Scientist: The target is the Veg protein from Bacillota, possibly just one domain of it: MGEREELIRIRSALEKSVGQKVRLTAKKGRKKAVVRHGVIEETFPSIFTVKLDNTIEQLPSSSRRVSYSYTDILTKVIEIAKC

The starting binder is a nanobody, numbered sequentially along its chain: QVKLEESGGGLVQAGGSLRLSCAASGRTFSRYNMGWFRQTPGKERELVAAIIAIDGATHYADSVKGRFTISRDNAKSTVYLQMNSLKPEDTAVYYCAAMPGGGGDAYWGPGTQVTVSS

Predicted complex (target, then binder):
Amino acid sequence: MGEREELIRIRSALEKSVGQKVRLTAKKGRKKAVVRHGVIEETFPSIFTVKLDNTIEQLPSSSRRVSYSYTDILTKVIEIAKC
Amino acid sequence: QVKLEESGGGLVQAGGSLRLSCAASGRTFSRYNMGWFRQTPGKERELVAAIIAIDGATHYADSVKGRFTISRDNAKSTVYLQMNSLKPEDTAVYYCAAMPGGGGDAYWGPGTQVTVSS
């Protein structure tokens, strides 16, 4: 009942959330949080991708893409919430 | 940081084949998750194929499964897209993307036009 089972649970939850709008929060220091918004684009065995929302001043055709591993969620490098 | 440059695009008749190449310069190519995206005017870029650095896993959009194959050669810092059985709806600008992971923004090449005539 360890980290492998938790990673399987995280991956399964993200697989069910493709297309979901999410908020991604990374803590940087004690008082800083980097918050991003986007849509879960696709899942892979070890990682998932997110299409990030543009800021209000960027063109709608922004191609910002990021990827995270499921380990990044497990270790709380990134926190993810439906929004 | 990495710089990407696509090649191999062009005009081809339906049913034909093309092989796209994406040459990377810069550091750490072998650590990037690589992808091919495509875009038609007025639409957002869509993922066509990806190959994951850590395990070599591949993914394809449903519209290209069985027709397209992504591969990478880390010694040459190059990723490829073999496109077979091309259809007019495959017409687009194709972009190579390098995704560093950990939430880093993807790097993009300038794109190469693929045009499939009937």

All structures, and all verdicts on whether a substitution helps binding, come from computation rather than measurement.

The first step is Gly101 to Pro in the binder's CDR3, where the glycine only grazes target Ser67. What happens?

Colleague: It is computed to be unfavorable. No reliable pose emerges, perhaps because proline's ring restricts the loop's backbone, so we keep the starting design as the baseline.

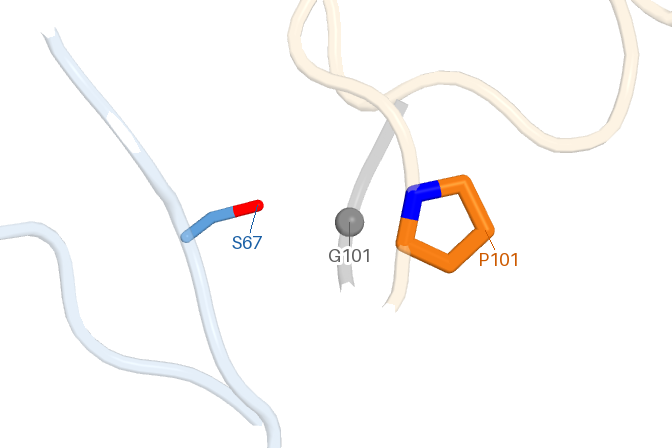
Gly101 to Pro near target Ser67, with the old side chain gray, the new one orange and target residues blue. In every panel, a dashed line is a polar contact in that particular model; some don't hold up in repeat predictions, and the text doesn't count them.

Scientist: Next door, Gly102 makes a backbone-to-backbone hydrogen bond with target Ser67. What about Gly102 to Ala?

Colleague: The score is essentially unchanged, and the baseline stays. Alanine keeps that bond, which needs no particular side chain.

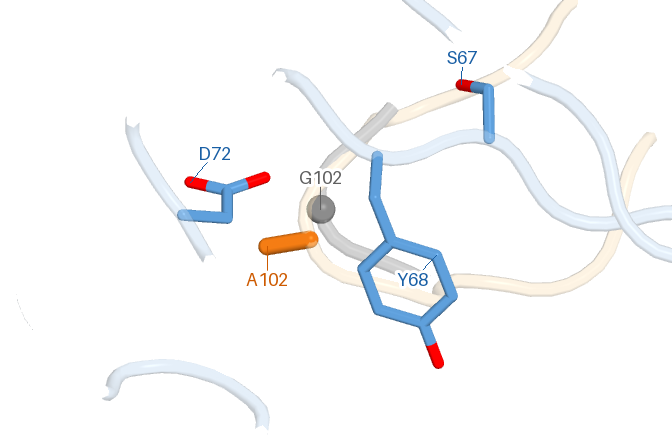
Gly102 to Ala beside target Ser67, Tyr68 and Asp72.

Scientist: And Gly103 to Ser? This glycine's backbone hydrogen-bonds to target Arg36 and to the backbone of Ser67.

Colleague: The calculation strongly disfavors it and cannot place the binder with confidence. In this version of the loop, even a small side chain may disturb those bonds.

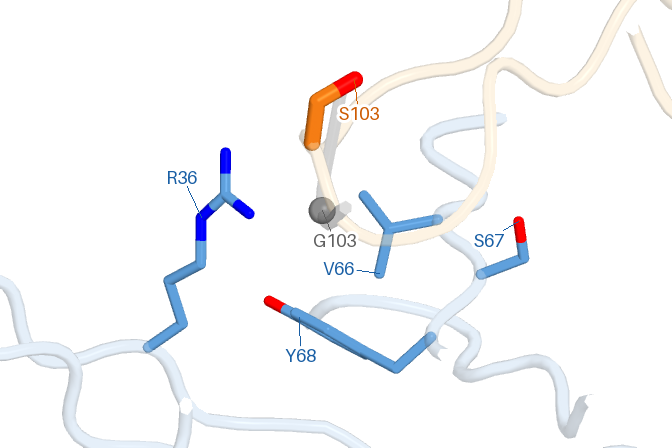
Gly103 to Ser, overlaid on the earlier pose, near target Arg36, Val66, Ser67 and Tyr68.

Scientist: In CDR2, Ile52 rests against target Phe44 and Ile47. How does Ile52 to Leu fare?

Colleague: It is inferior by the score, with no dependable pose. Leucine is just as hydrophobic but branches farther out, so shape probably matters on this patch.

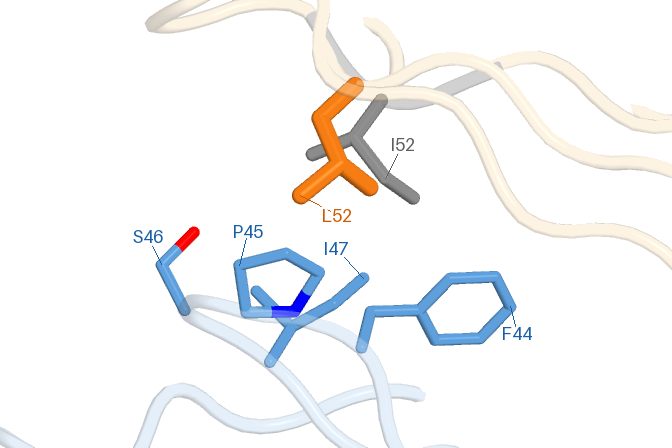
Ile52 to Leu beside target Phe44, Pro45, Ser46 and Ile47.

Scientist: Now take Ala50 to Trp with Asp55 to Asn, both in CDR2. The alanine contacts target Phe44, while the aspartate brushes Pro45 and Ser46.

Colleague: The modelled interaction gets much weaker, and the pose becomes uncertain. Tryptophan could crowd Phe44, but the loss of aspartate's charge may also contribute.

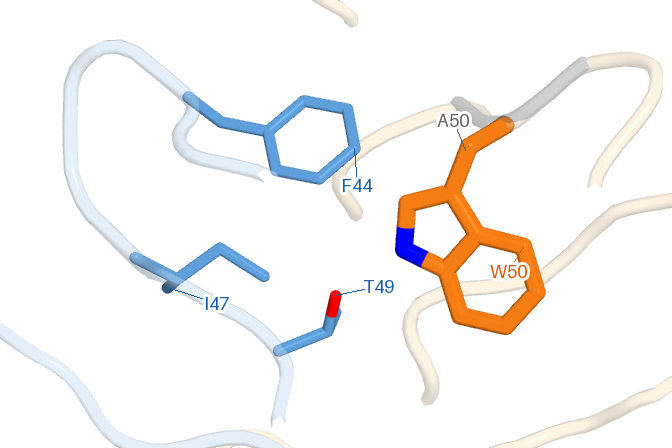
Ala50 to Trp, overlaid on the earlier pose, near target Phe44, Ile47 and Thr49.

Scientist: His59, also in CDR2, lies against target Glu42 and Phe44. What does His59 to Lys do?

Colleague: The calculation favors it, making this the new baseline. Lysine keeps both contacts and adds a salt bridge to Glu42 and a hydrogen bond to the backbone of target Thr43. Binder Asp55 also gains a hydrogen bond to target Ser46. A flexible, positively charged side chain likely suits the acidic Glu42 better than a mostly neutral histidine.

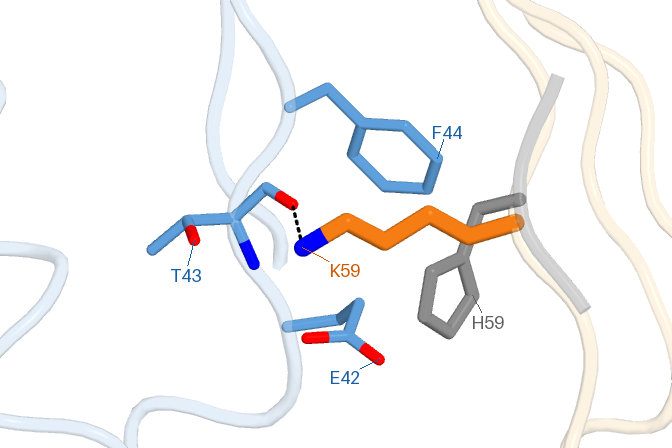
His59 to Lys beside target Glu42, Thr43 and Phe44.

Scientist: Suppose we combine Lys59 to Gln with Asp105 to Arg. The lysine has those contacts, and Asp105 in CDR3 forms a salt bridge with target Arg64.

Colleague: That pair is computed to be highly unfavorable, and no trustworthy pose results. It removes the charge facing Glu42 and sets a positive charge near Arg64. Either could be responsible, and neither is kept.

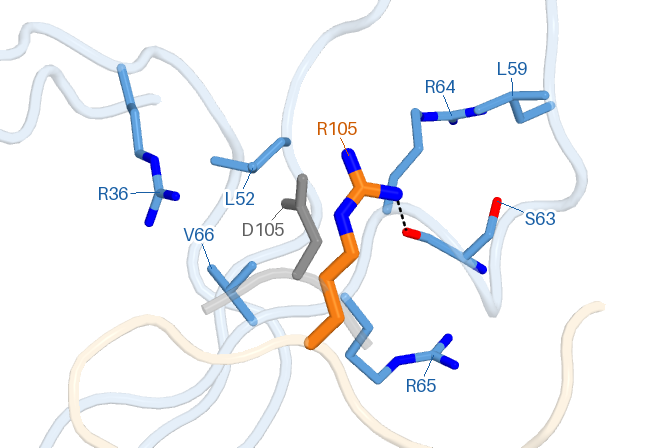
Asp105 to Arg near target Arg36, Arg64, Arg65 and Val66.

Scientist: What about Gly103 to Tyr, at the position whose backbone bonds to target Arg36 and Ser67?

Colleague: It is far inferior by the score, with no convincing placement. As with serine, the loop in its present form seems to accommodate a side chain poorly here.

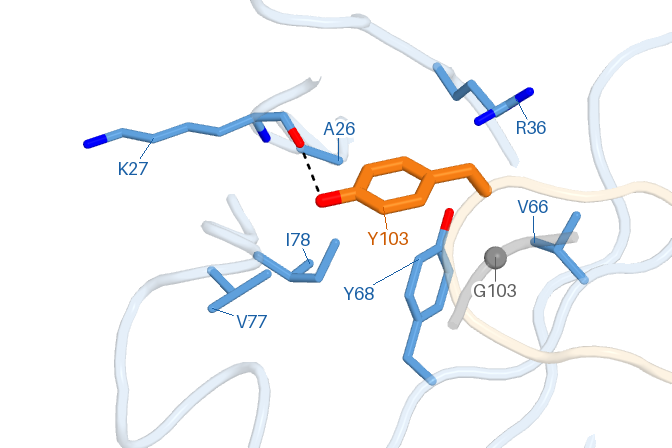
Gly103 to Tyr near target Ala26, Arg36, Val66 and Tyr68.

Scientist: Then Asp105 to Glu, where the aspartate pairs with target Arg64?

Colleague: The modelled interaction gets stronger, and Glu105 joins Lys59 in the baseline. The salt bridge persists and the side chain now also touches target Leu52 and Val66, although binder Asp55 loses its bond to Ser46. The extra methylene probably adds packing while preserving the charge match.

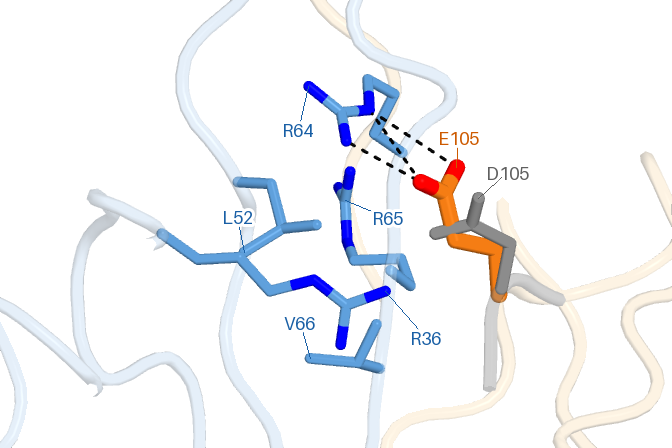
Asp105 to Glu beside target Leu52, Arg64 and Val66.

Scientist: In CDR1, Tyr32 has no lasting contact with the target. How does Tyr32 to Val turn out?

Colleague: It is disfavored by the calculation and dropped. Valine makes no steady contact either. Binder Gly101 gains a hydrogen bond to target Ser67, but binder Lys59, Glu105 and Ala106 lose packing against target Thr43, Val66 and Arg65, respectively. The aromatic ring may help by supporting the binding loops.

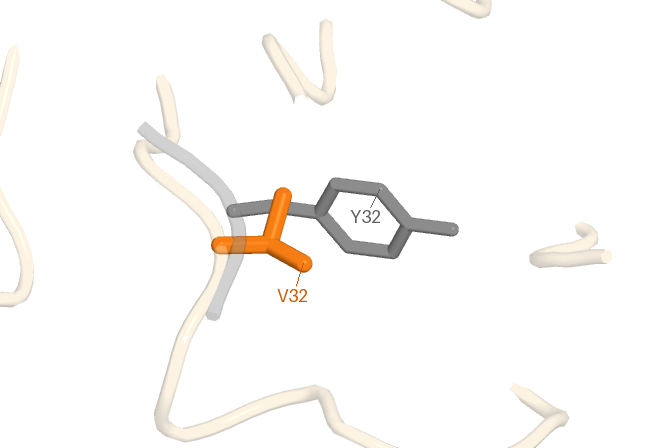
Tyr32 to Val, with no target residue close enough to draw.

Scientist: Consider Gly103 to Arg, with the glycine still bonded to target Arg36 and Ser67.

Colleague: On this baseline it is computed to be very unfavorable, and the pose is unresolved. Three quite different replacements now behave alike, which suggests a constraint from the current loop shape more than from side-chain chemistry.

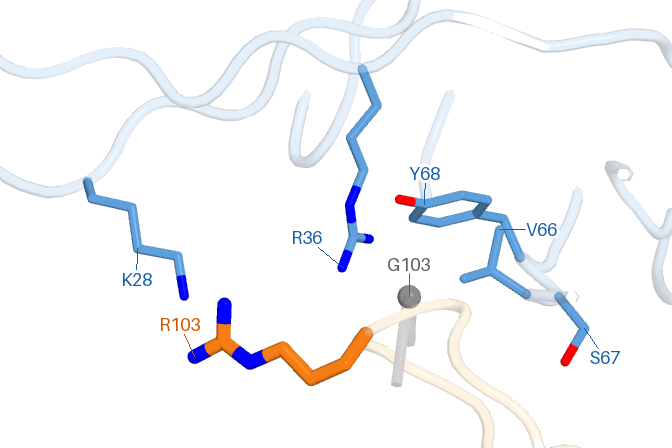
Gly103 to Arg, overlaid on the earlier pose, near target Lys28, Arg36 and Ser67.

Scientist: And Gly101 to Ala, where the glycine just skims target Ser67?

Colleague: The modelled interaction gets far weaker, so glycine stays. Alanine skims Ser67 too, and binder Asp55 regains its bond to Ser46. However, framework Arg45 loses its backbone hydrogen bond to target Arg65, and binder Lys59 loses packing on target Glu42 and Thr43. Taken with the proline result, this suggests the loop needs glycine's backbone freedom here.

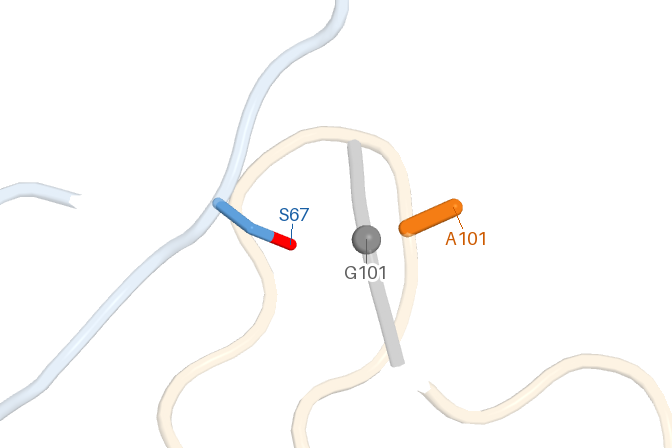
Gly101 to Ala near target Ser67.

Scientist: Next is Asn33 to Phe in CDR1 together with Gly104 to Ala in CDR3. The asparagine hydrogen-bonds to target Ser67, and the glycine lightly touches Arg65, Val66 and Ser67.

Colleague: The pair is superior by the score, and both enter the baseline. Phe33 trades the hydrogen bond for packing against target Phe44 and Thr49, while Ala104 only brushes Arg65 and Val66. Binder Ile54 and Asp55 gain contacts around target Pro45 and Ser46, though Lys59 and Glu105 lose some packing. Covering Phe44 with an aromatic ring is a plausible reason, but the two substitutions cannot be credited separately.

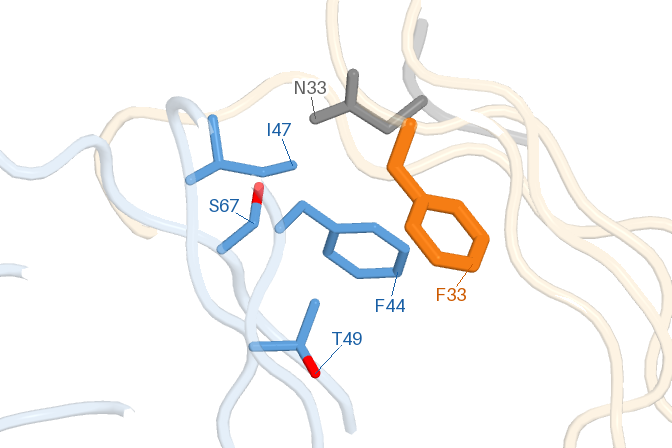
Asn33 to Phe beside target Phe44, Ile47, Thr49 and Ser67.

Scientist: Binder Tyr32 now leans on target Ile47. What comes of Tyr32 to Phe?

Colleague: The calculation finds little difference, so tyrosine remains. Phenylalanine contacts target Ile47, Tyr68 and Ser69 without a net gain. Given the valine result, the ring seems to matter more than the hydroxyl.

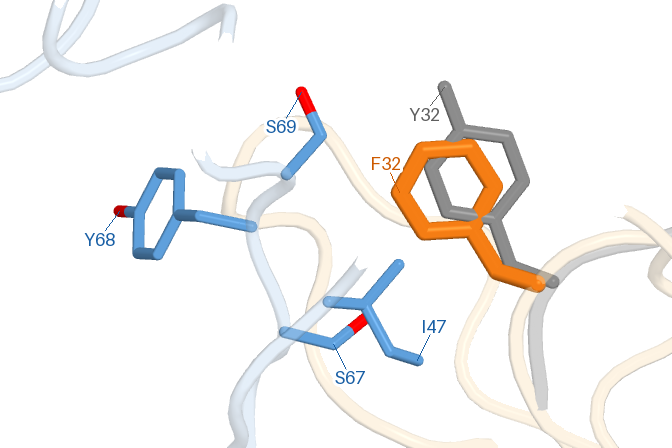
Tyr32 to Phe beside target Ile47, Tyr68 and Ser69.

Scientist: What does Gly103 to Arg do on this baseline? The glycine has the same bonds to target Arg36 and Ser67.

Colleague: This time it is computed to be roughly neutral, and it is not adopted. Arginine keeps the backbone bond to Arg36, loses the one to Ser67, and lies against target Ala26, Val34 and the like-charged Lys28. Binder Gly102 gains a hydrogen bond to target Tyr68, and Glu105 a salt bridge to Arg36. Gains and losses may cancel. Phe33, Ala104 or both apparently change what this position tolerates.

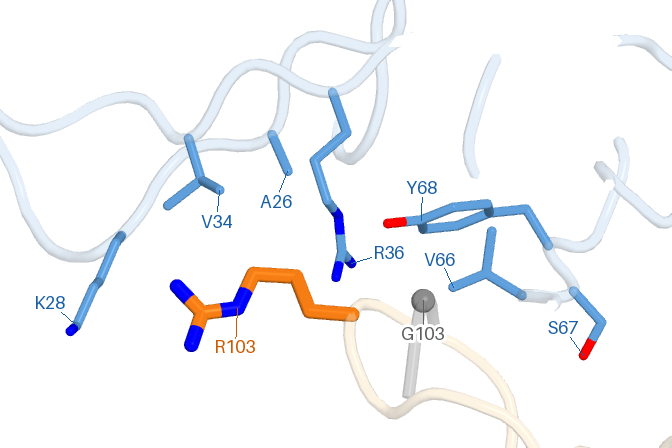
Gly103 to Arg near target Ala26, Lys28, Val34 and Arg36.

Scientist: And Gly102 to Asn, where the glycine's backbone pairs with that of target Ser67?

Colleague: The modelled interaction is about as strong as before, leaving the baseline in place. As with alanine, the backbone bond survives and the side chain appears to add little.

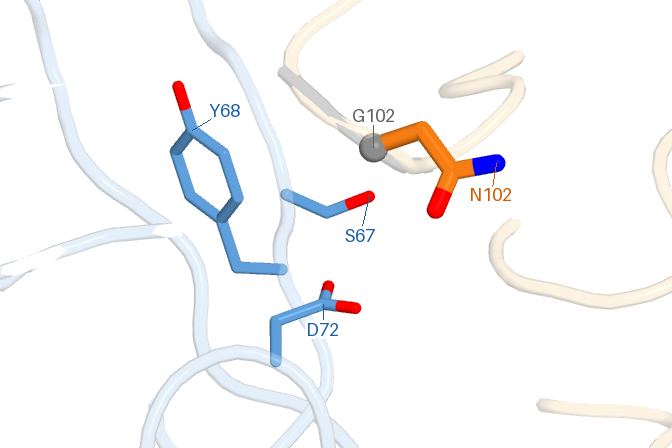
Gly102 to Asn beside target Ser67, Tyr68 and Asp72.

Scientist: Which design comes out best overall?

Colleague: The one carrying Phe33, Lys59, Ala104 and Glu105. It is far superior to the start by the score, and its interface is predicted with confidence: QVKLEESGGGLVQAGGSLRLSCAASGRTFSRYFMGWFRQTPGKERELVAAIIAIDGATKYADSVKGRFTISRDNAKSTVYLQMNSLKPEDTAVYYCAAMPGGGAEAYWGPGTQVTVSS

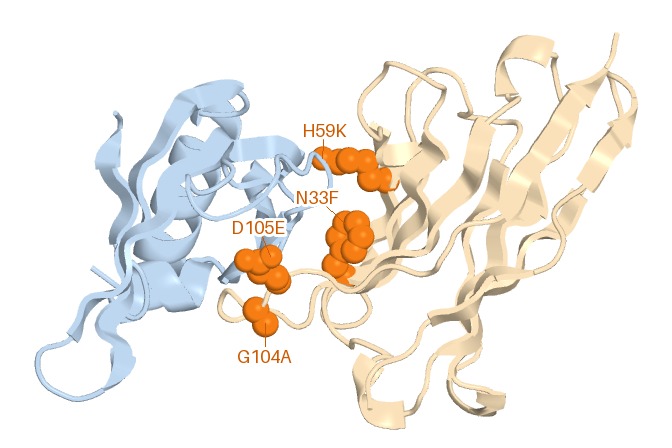
The final complex, with the target pale blue, the binder pale orange and side chains that differ from the start as orange spheres.

Scientist: So what does this target want from a binder?

Colleague: The predictions favor backbone pairing between CDR3 and the target strand at Arg65 and Ser67, through binder positions 102, 103 and 106, with framework Trp108 bonding to target Ser63. They favor hydrophobic cover for target Phe44 and Ile47, supplied by binder Phe33, Ala50, Ile52 and an aromatic ring at 32. They also favor complementary charges: binder Lys59 facing target Glu42, and Glu105 facing Arg64. Framework Glu44 likewise pairs with target Lys51, though it is never varied.

Binder position 101 does best as glycine, while 102 accepts alanine or asparagine. Glycine is the safest choice at 103, where arginine is tolerated only alongside Phe33 and Ala104. The predictions argue against leucine at 52 and valine at 32. Less certainly, because those substitutions come in pairs, they warn against bulk at 50, removing the charge at 55 or 59, and reversing it at 105.